# Side-chain edits in a minibinder against a DUF86 domain-containing protein

The target was a DUF86 domain-containing protein from Desulfobacterales.

Target sequence: MVDRQVIEAHLQNMEEALANLGRYRNLSLEEFRDDLSLVWIVEKGLEILIQNLLDIGAHILASEIKTDWDDYGEIILKLGHHGIIPMDFSERIQGMAGLRNILIHEYLRVDVPRLYDYLENRLGDFTEYMSFVQEYLGKKT

Starting minibinder: VNEAYVEEGVERFKAFLEARGFPPISDEKIRELMRAALRSKDADEARREARRVGPGLSKDEIAYLVYLRNTFLSR

Computed backbone of the complex, before any changes:
């Protein structure tokens, strides 16, 4: 049985991170690239977003589906396979697990244009994920 | 429709628009959007109603509106 309070806490963390990241939008790529402190802020904000997304997925898979996973990439695809999120959406966002793995390794550098693309164009993917999670949970009554 | 959910939806949608840099939308229009979403039988109808009531809403704005609906209805 999924713990809705746990999921709501993760969703609130995601919503707060999305709002904070929004403050740094509407820069040129050059302005973003040339401000290493800003790059670090965006890296951390995306790490928080992706980690909460994955934690929700892992919780649902463990408590509702009763299945395991070997790595974070499996979480997203299994959510699609089990109909918790649409399969085509899961395939579209599955790269988030790889990005998160890069973000947590302090000596690896994330491609700055990729961070910029997430900041400027991809924050809506997190909003869609949140919507699908709540839709799934609403159906379980 | 639950009017407390409509009013909470107005507050949160306005905060979302500001945080994401979208143009402001009047409270009355947001109420119309929220009522249509909350009355919808499922999320797909809610998306269609959002496009009808708010032509010109971006995909991100519609996703957040539906997220609010799904959140409120899961309570």
């Amino acid at each position: 049985m999924v713990d809705r309070q746990v999921i709501e806490a993760h969703l609130q963390n995601m919503e707060e991170a999305l709002a904070n990241l929004g403050r740094y939008r509407n820069l040129s790529l050059e302005e973003f690239r040339d401000d290493l402190s800003l790059v670090w802020i965006v890296e951390k904000g995306l790490e928080i977003l992706i980690q909460n997304l994955l934690d929700i997925g892992a919780h649902i898979l463990a408590s509702e589906i009763k299945t395991d996973w070997d790595d974070y990439g499996e979480i997203i695809l299994k959510l699609g396979h089990h109909g918790i999120i649409p399969m085509d959406f899961s395939e579209r966002i599955q790269g988030m697990a790889g990005l998160r793995n890069i973000l947590i390794h302090e000596y690896l550098r994330v491609d700055v244009p990729r961070l910029y693309d997430y900041l400027e164009n991809r924050l809506g993917d997190f909003t869609e994920y949140m919507s699908f999670v709540q839709e799934y949970l609403g159906k379980k009554t | 429709v639950n009017e407390a959910y409509v009013e909470e939806g107005v507050e949160r949608f306005k905060a979302f628009l500001e945080a994401r840099g979208f143009p402001p939308i009047s409270d009355e229009k947001i109420r119309e959007l929220m009522r249509a979403a909350l009355r919808s039988k499922d999320a797909d109808e809610a998306r269609r109603e959002a496009r009808r009531v708010g032509p010109g809403l971006s995909k991100d704005e519609i996703a957040y509106l539906v997220y609010l609906r799904n959140t409120f209805l899961s309570r």

All structures and binding effects described here were computed rather than measured.

Step 1. The binder with D60E+A63R, both in helix 4, was predicted to underperform the parent, here the starting design. E60 formed a salt bridge with target R25, while R63 exchanged alanine's packing against target T127 and E128 for contact with G124 and a bridge to E128. Lost contacts elsewhere, including binder R47's bridge to target E135, may have outweighed these gains.

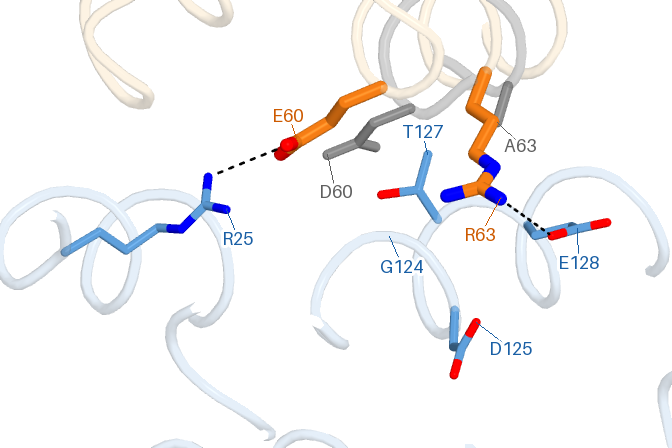
D60E+A63R near target R25, G124 and E128, with old side chains in gray, new ones in orange and target residues in blue. Here and below, any dashes link polar atoms that lie close in one sampled model; the text goes by what most predictions agree on, which may be fewer bonds.

Step 2. Predicted engagement of the target by the R20K variant waned sharply. In helix 1, arginine had rested against target L18 and L123 and made hydrogen bonds to T127 and the R25 backbone. Lysine gave no reliable pose, suggesting that positive charge alone could not replace arginine's broad, hydrogen-bonding guanidinium group.

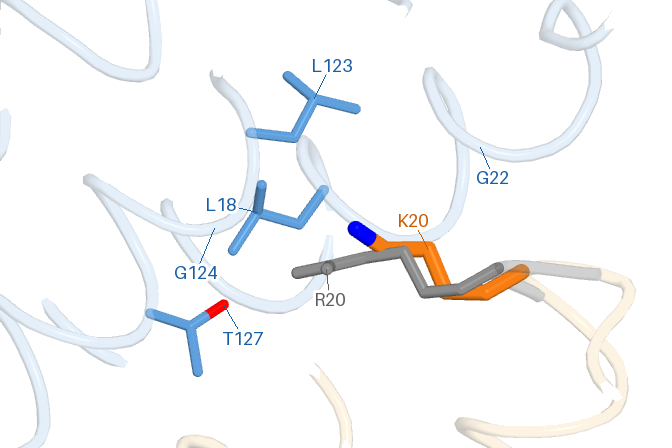
R20K beside target L18, L123 and T127.

Step 3. Introducing N70K into helix 4 greatly lowered the predicted affinity. Asparagine had hydrogen-bonded to the side chain and backbone of target S131 and lain against Q134 and E135. The variant could not be placed with confidence; lysine was perhaps too long for this close approach.

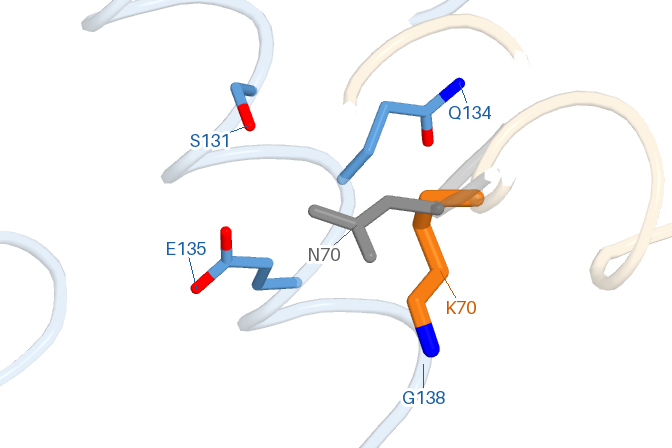
N70K beside target S131, Q134 and E135.

Step 4. The binding outlook for S74Y, near the end of helix 4, was likely negative. Serine had only grazed target R4, E8 and Q134. Tyrosine lay against Q134 and G138, but binder N70 lost contact with target E135, hinting that the ring disturbed neighboring packing.

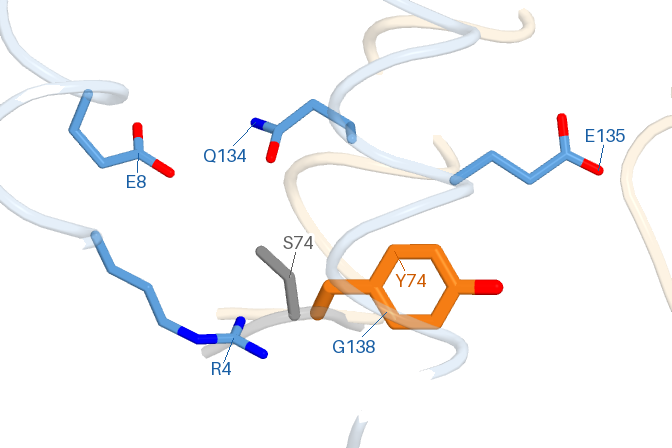
S74Y near target R4, Q134 and G138.

Step 5. When R47H was introduced into helix 3, the modelled complex was about as tight as before. Histidine gave up arginine's salt bridge to target E135 and found no lasting partner, so that bridge appeared dispensable. The parent was retained.

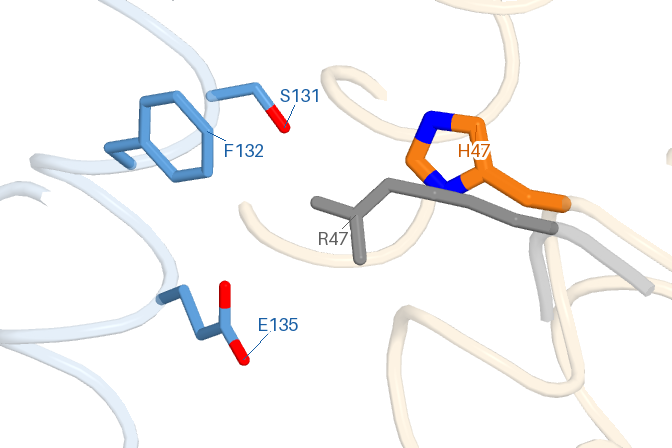
R47H near target F132 and E135.

Step 6. The binder with A63L was predicted to outbind the parent and replaced it. Where alanine had touched target T127 and E128, leucine packed against G124 and E128, plausibly filling the space left by glycine's lack of a side chain. Binder T71 and S74 gained contacts with target Q134, while binder A43 and R47 parted from target E135 and binder R20 from the target R25 backbone.

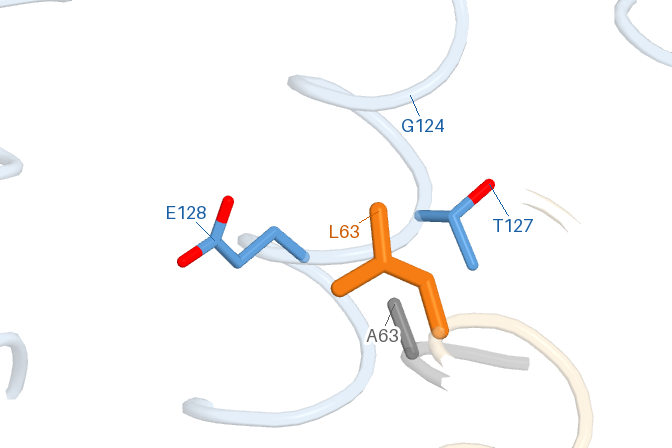
A63L against target G124, T127 and E128.

Step 7. Computed engagement by the S74R variant fell steeply. In the new parent, S74 made a backbone hydrogen bond to target R4 and another hydrogen bond to Q134. Arginine kept the latter, bridged to target E8 and touched L137, but brought its charge close to R4. That repulsion, and binder T71's lost packing on target Q134, may have dominated.

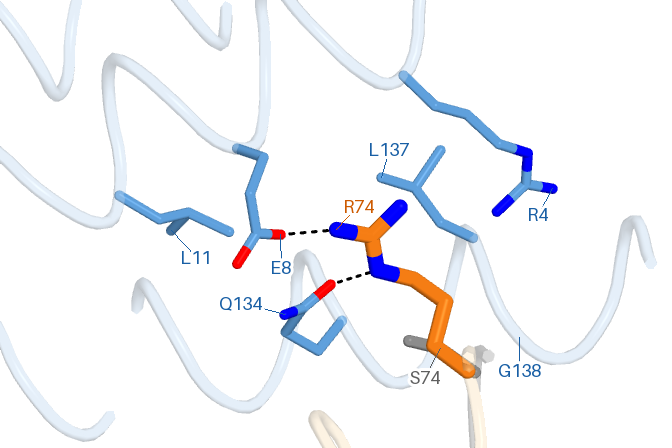
S74R among target R4, E8, Q134 and L137.

Step 8. Introducing S74Y into this parent lowered the predicted affinity considerably. The ring again covered target Q134 and G138, now at the expense of serine's hydrogen bonds, and binder A19 and T71 lost packing contacts. Together with steps 4 and 7, this suggested little room for bulk here.

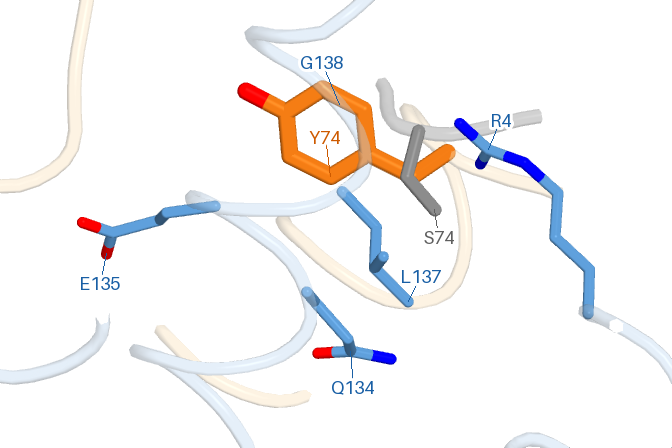
S74Y beside target R4, Q134 and G138.

Step 9. For Y64K, in helix 4, the computed binding outlook was strongly negative. Tyrosine's packing against target T127 gave way to a salt bridge with E15, and binder N70 lost a hydrogen bond to target S131. A flexible, charged chain seemed a poor substitute for the aromatic ring.

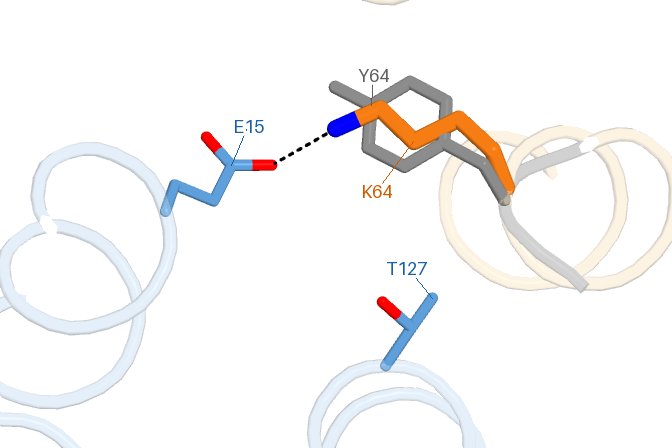
Y64K near target E15 and T127.

Step 10. When R20D was introduced, the complex was predicted to be weaker. Arginine's contact with target L123 disappeared, while both D20 and binder D60 formed salt bridges with target R25. Complementing that charge apparently did not make up for losing the long side chain.

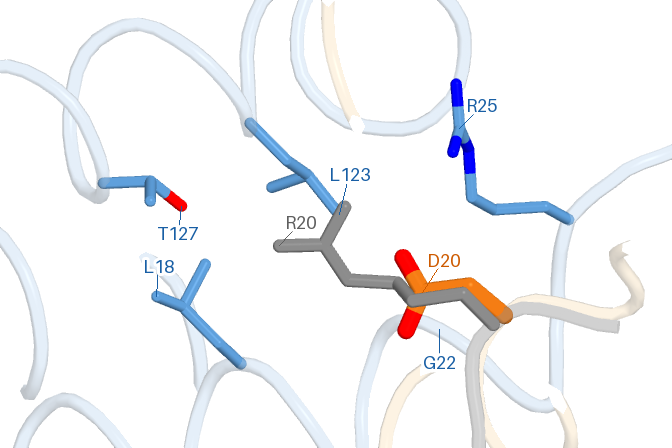
R20D near target R25 and L123.

Step 11. The binder with A19V+L63K was expected to fall far short of the parent. In helix 1, valine touched target A19 just as alanine had. K63 stayed against target G124 and replaced packing on E128 with a salt bridge. These modest changes did not explain so large a loss, and neither edit was tested alone.

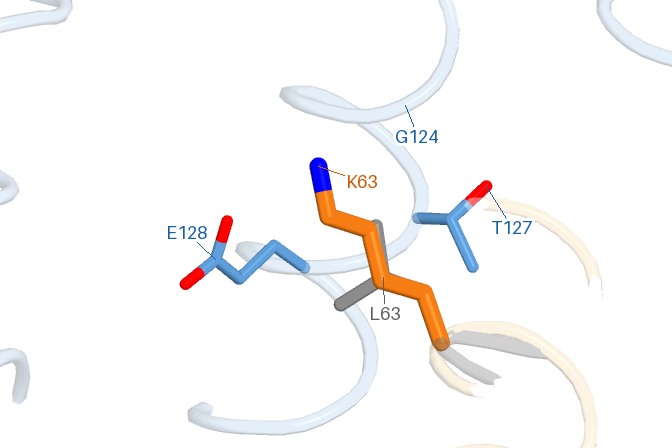
L63K beside target G124 and E128.

Step 12. Modelled engagement by the L63K+Y67D variant dropped sharply. No dependable pose emerged. Besides removing leucine's packing, the pair eliminated a helix 4 tyrosine that had hydrogen-bonded to target E15 and spanned M130, S131 and Q134. Aspartate would cover less surface and might repel E15, although the two effects could not be separated.

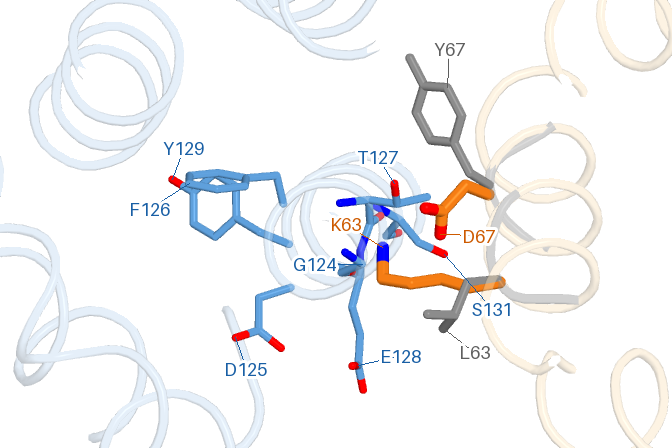
L63K+Y67D, laid onto the parent's pose, near target G124, E128 and S131.

Step 13. Introducing A19R+L63F left the predicted affinity about the same. R19 still touched target A19, while F63 kept target E128 and exchanged G124 for F132. Binder A43 and R47 regained target E135, but binder N70, T71 and S74 each lost a contact. Gains and losses seemingly balanced, and the parent was kept.

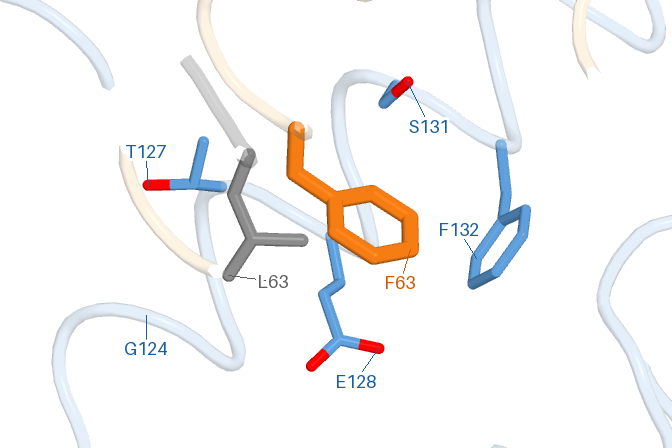
L63F near target G124, E128 and F132.

Step 14. The predicted outlook for A19Q+Y64R was decidedly unfavorable. The original residues had packed against target A19 and T127, respectively, and the variant's placement was uncertain. Loss of the tyrosine would fit step 9, but glutamine could also have contributed.

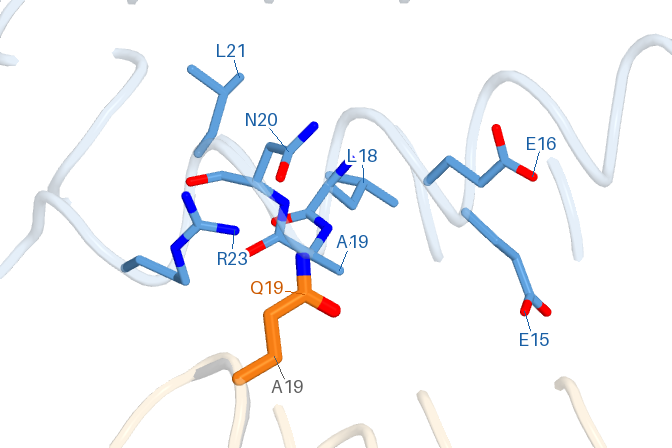
A19Q, laid onto the parent's pose, near target E15, A19 and R23.

Step 15. When R20E+S74R was introduced, the computed complex was much weaker. The pair replaced the arginine resting on target L123 and the serine bonded to target R4 and Q134, and no credible pose remained. S74R alone had already been very costly, leaving glutamate's share unknown.

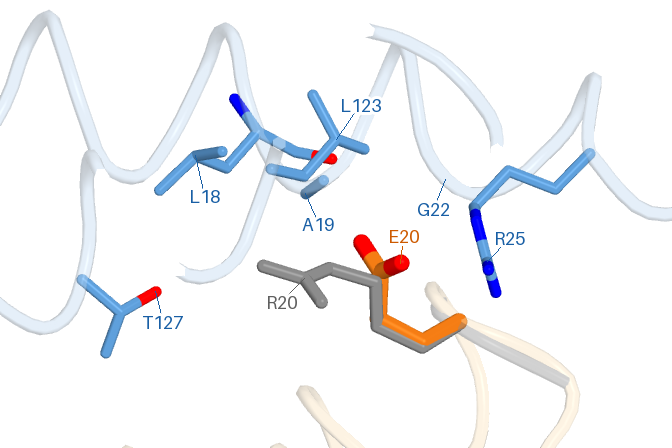
R20E, laid onto the parent's pose, near target L18, R25 and L123.

Step 16. The binder with N70S was predicted to bind more tightly and became the parent. Serine simply packed against target S131, giving up asparagine's hydrogen bonds there and its contacts with Q134 and E135. Binder R20 gained packing and a backbone hydrogen bond at target L18, and binder D60 bridged to target R25, although binder Y64 and Y67 each shed a contact. The smaller residue may have let the binder settle more favorably.

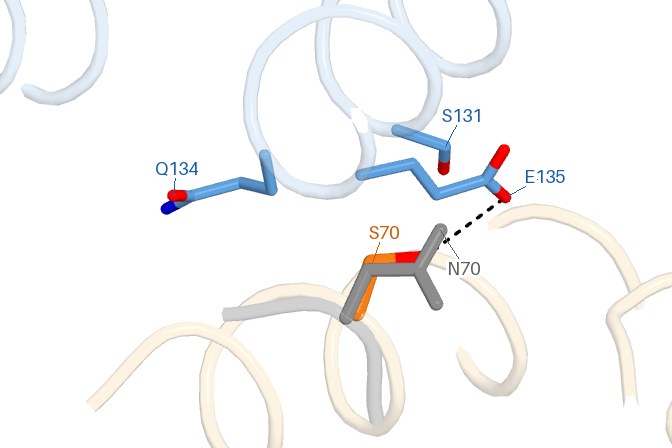
N70S beside target S131, Q134 and E135.

Step 17. Predicted engagement by the D60E variant declined markedly. Both aspartate and glutamate formed a salt bridge with target R25, so the contacts offered no explanation. The extra methylene may have strained the geometry of the pairing.

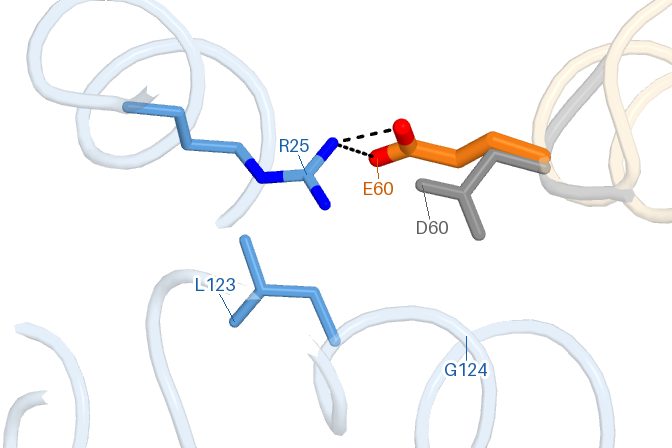
D60E beside target R25.

Step 18. Introducing A4S+A43L raised the predicted affinity, and both edits were carried forward. Position 4, in helix 1, made no persistent target contact before or after. In helix 3, A43 had only brushed target E135, whereas leucine packed against both F132 and E135. Binder R69 also gained a salt bridge to target E135, and binder S70 packed against that glutamate. Added nonpolar contact was a plausible cause, though neither edit was isolated.

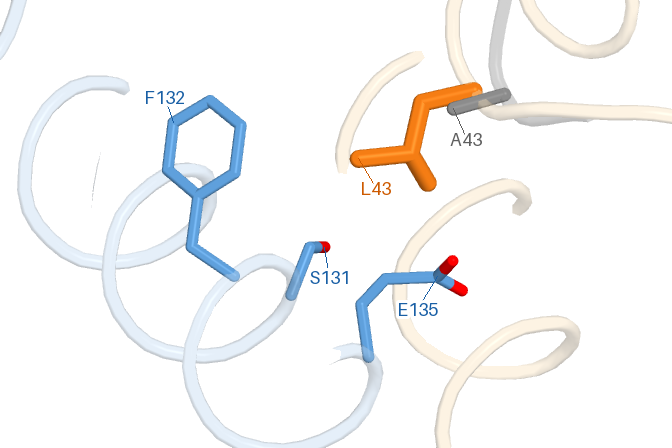
A43L against target F132 and E135.

Step 19. For R20M+T71N, the modelled binding outlook was very poor. Arginine had hydrogen-bonded to the target L18 backbone and lain across L18, A19 and G22; methionine touched only R25. In helix 4, asparagine lost threonine's hydrogen bond and packing with target Q134, making only glancing contact there and at E8. Either loss could have been responsible.

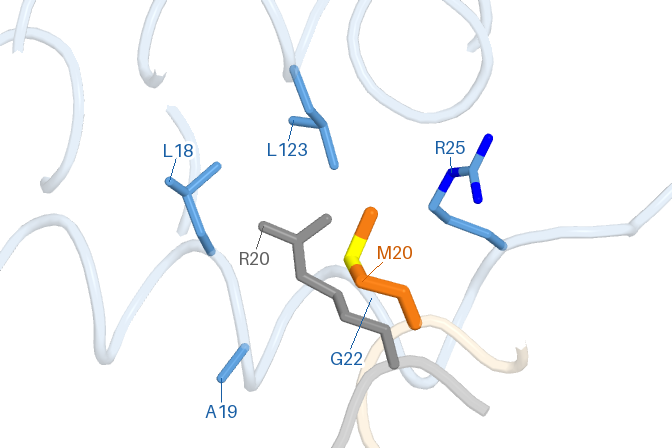
R20M near target L18, A19, G22 and R25.

The best design overall carried A4S+A43L+A63L+N70S. It had a confidently modelled interface and was predicted to bind far better than the starting design.

Final minibinder: VNESYVEEGVERFKAFLEARGFPPISDEKIRELMRAALRSKDLDEARREARRVGPGLSKDEILYLVYLRSTFLSR

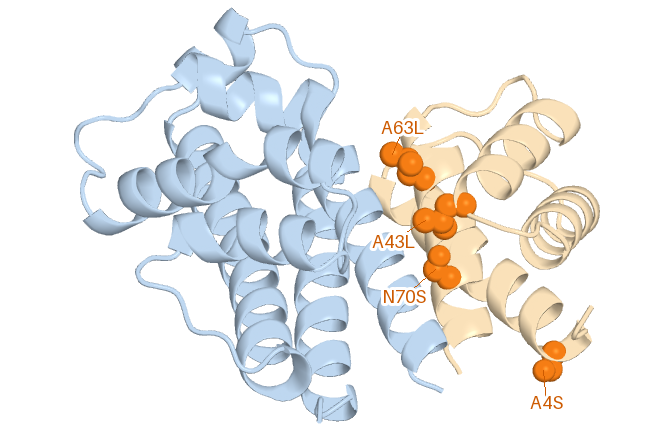
The final complex, with the target in pale blue, the binder in pale orange and side chains differing from the start as orange spheres.

For this target, the predictions favored a binder whose helix 4 fitted closely along the surface from target G124 to E135. On the binder, they favored leucine at 63 over target G124, T127 and E128, and tyrosines at 64 and 67 near target E15, with Y67 also covering M130 and Q134. Small polar residues suited the end of that helix: serine at 70 against target S131 and E135, and threonine at 71 and serine at 74 bonded to Q134. Leucine at 43, against target F132 and E135, extended this patch, although the evidence for it and for Y67 and T71 came from paired edits.

The models also favored arginine at binder position 20, along target L18, A19 and G22, and aspartate rather than glutamate at 60, opposite target R25. Binder R12, R47 and R69 bridged to target E15, E128 and E135, respectively, though R47 had seemed replaceable earlier. The predictions argued against replacing R20, placing long or bulky residues at 70 or 74, and trading packing at 63, 64 or 67 for charge. A new salt bridge was, by itself, a poor guide to better predicted binding.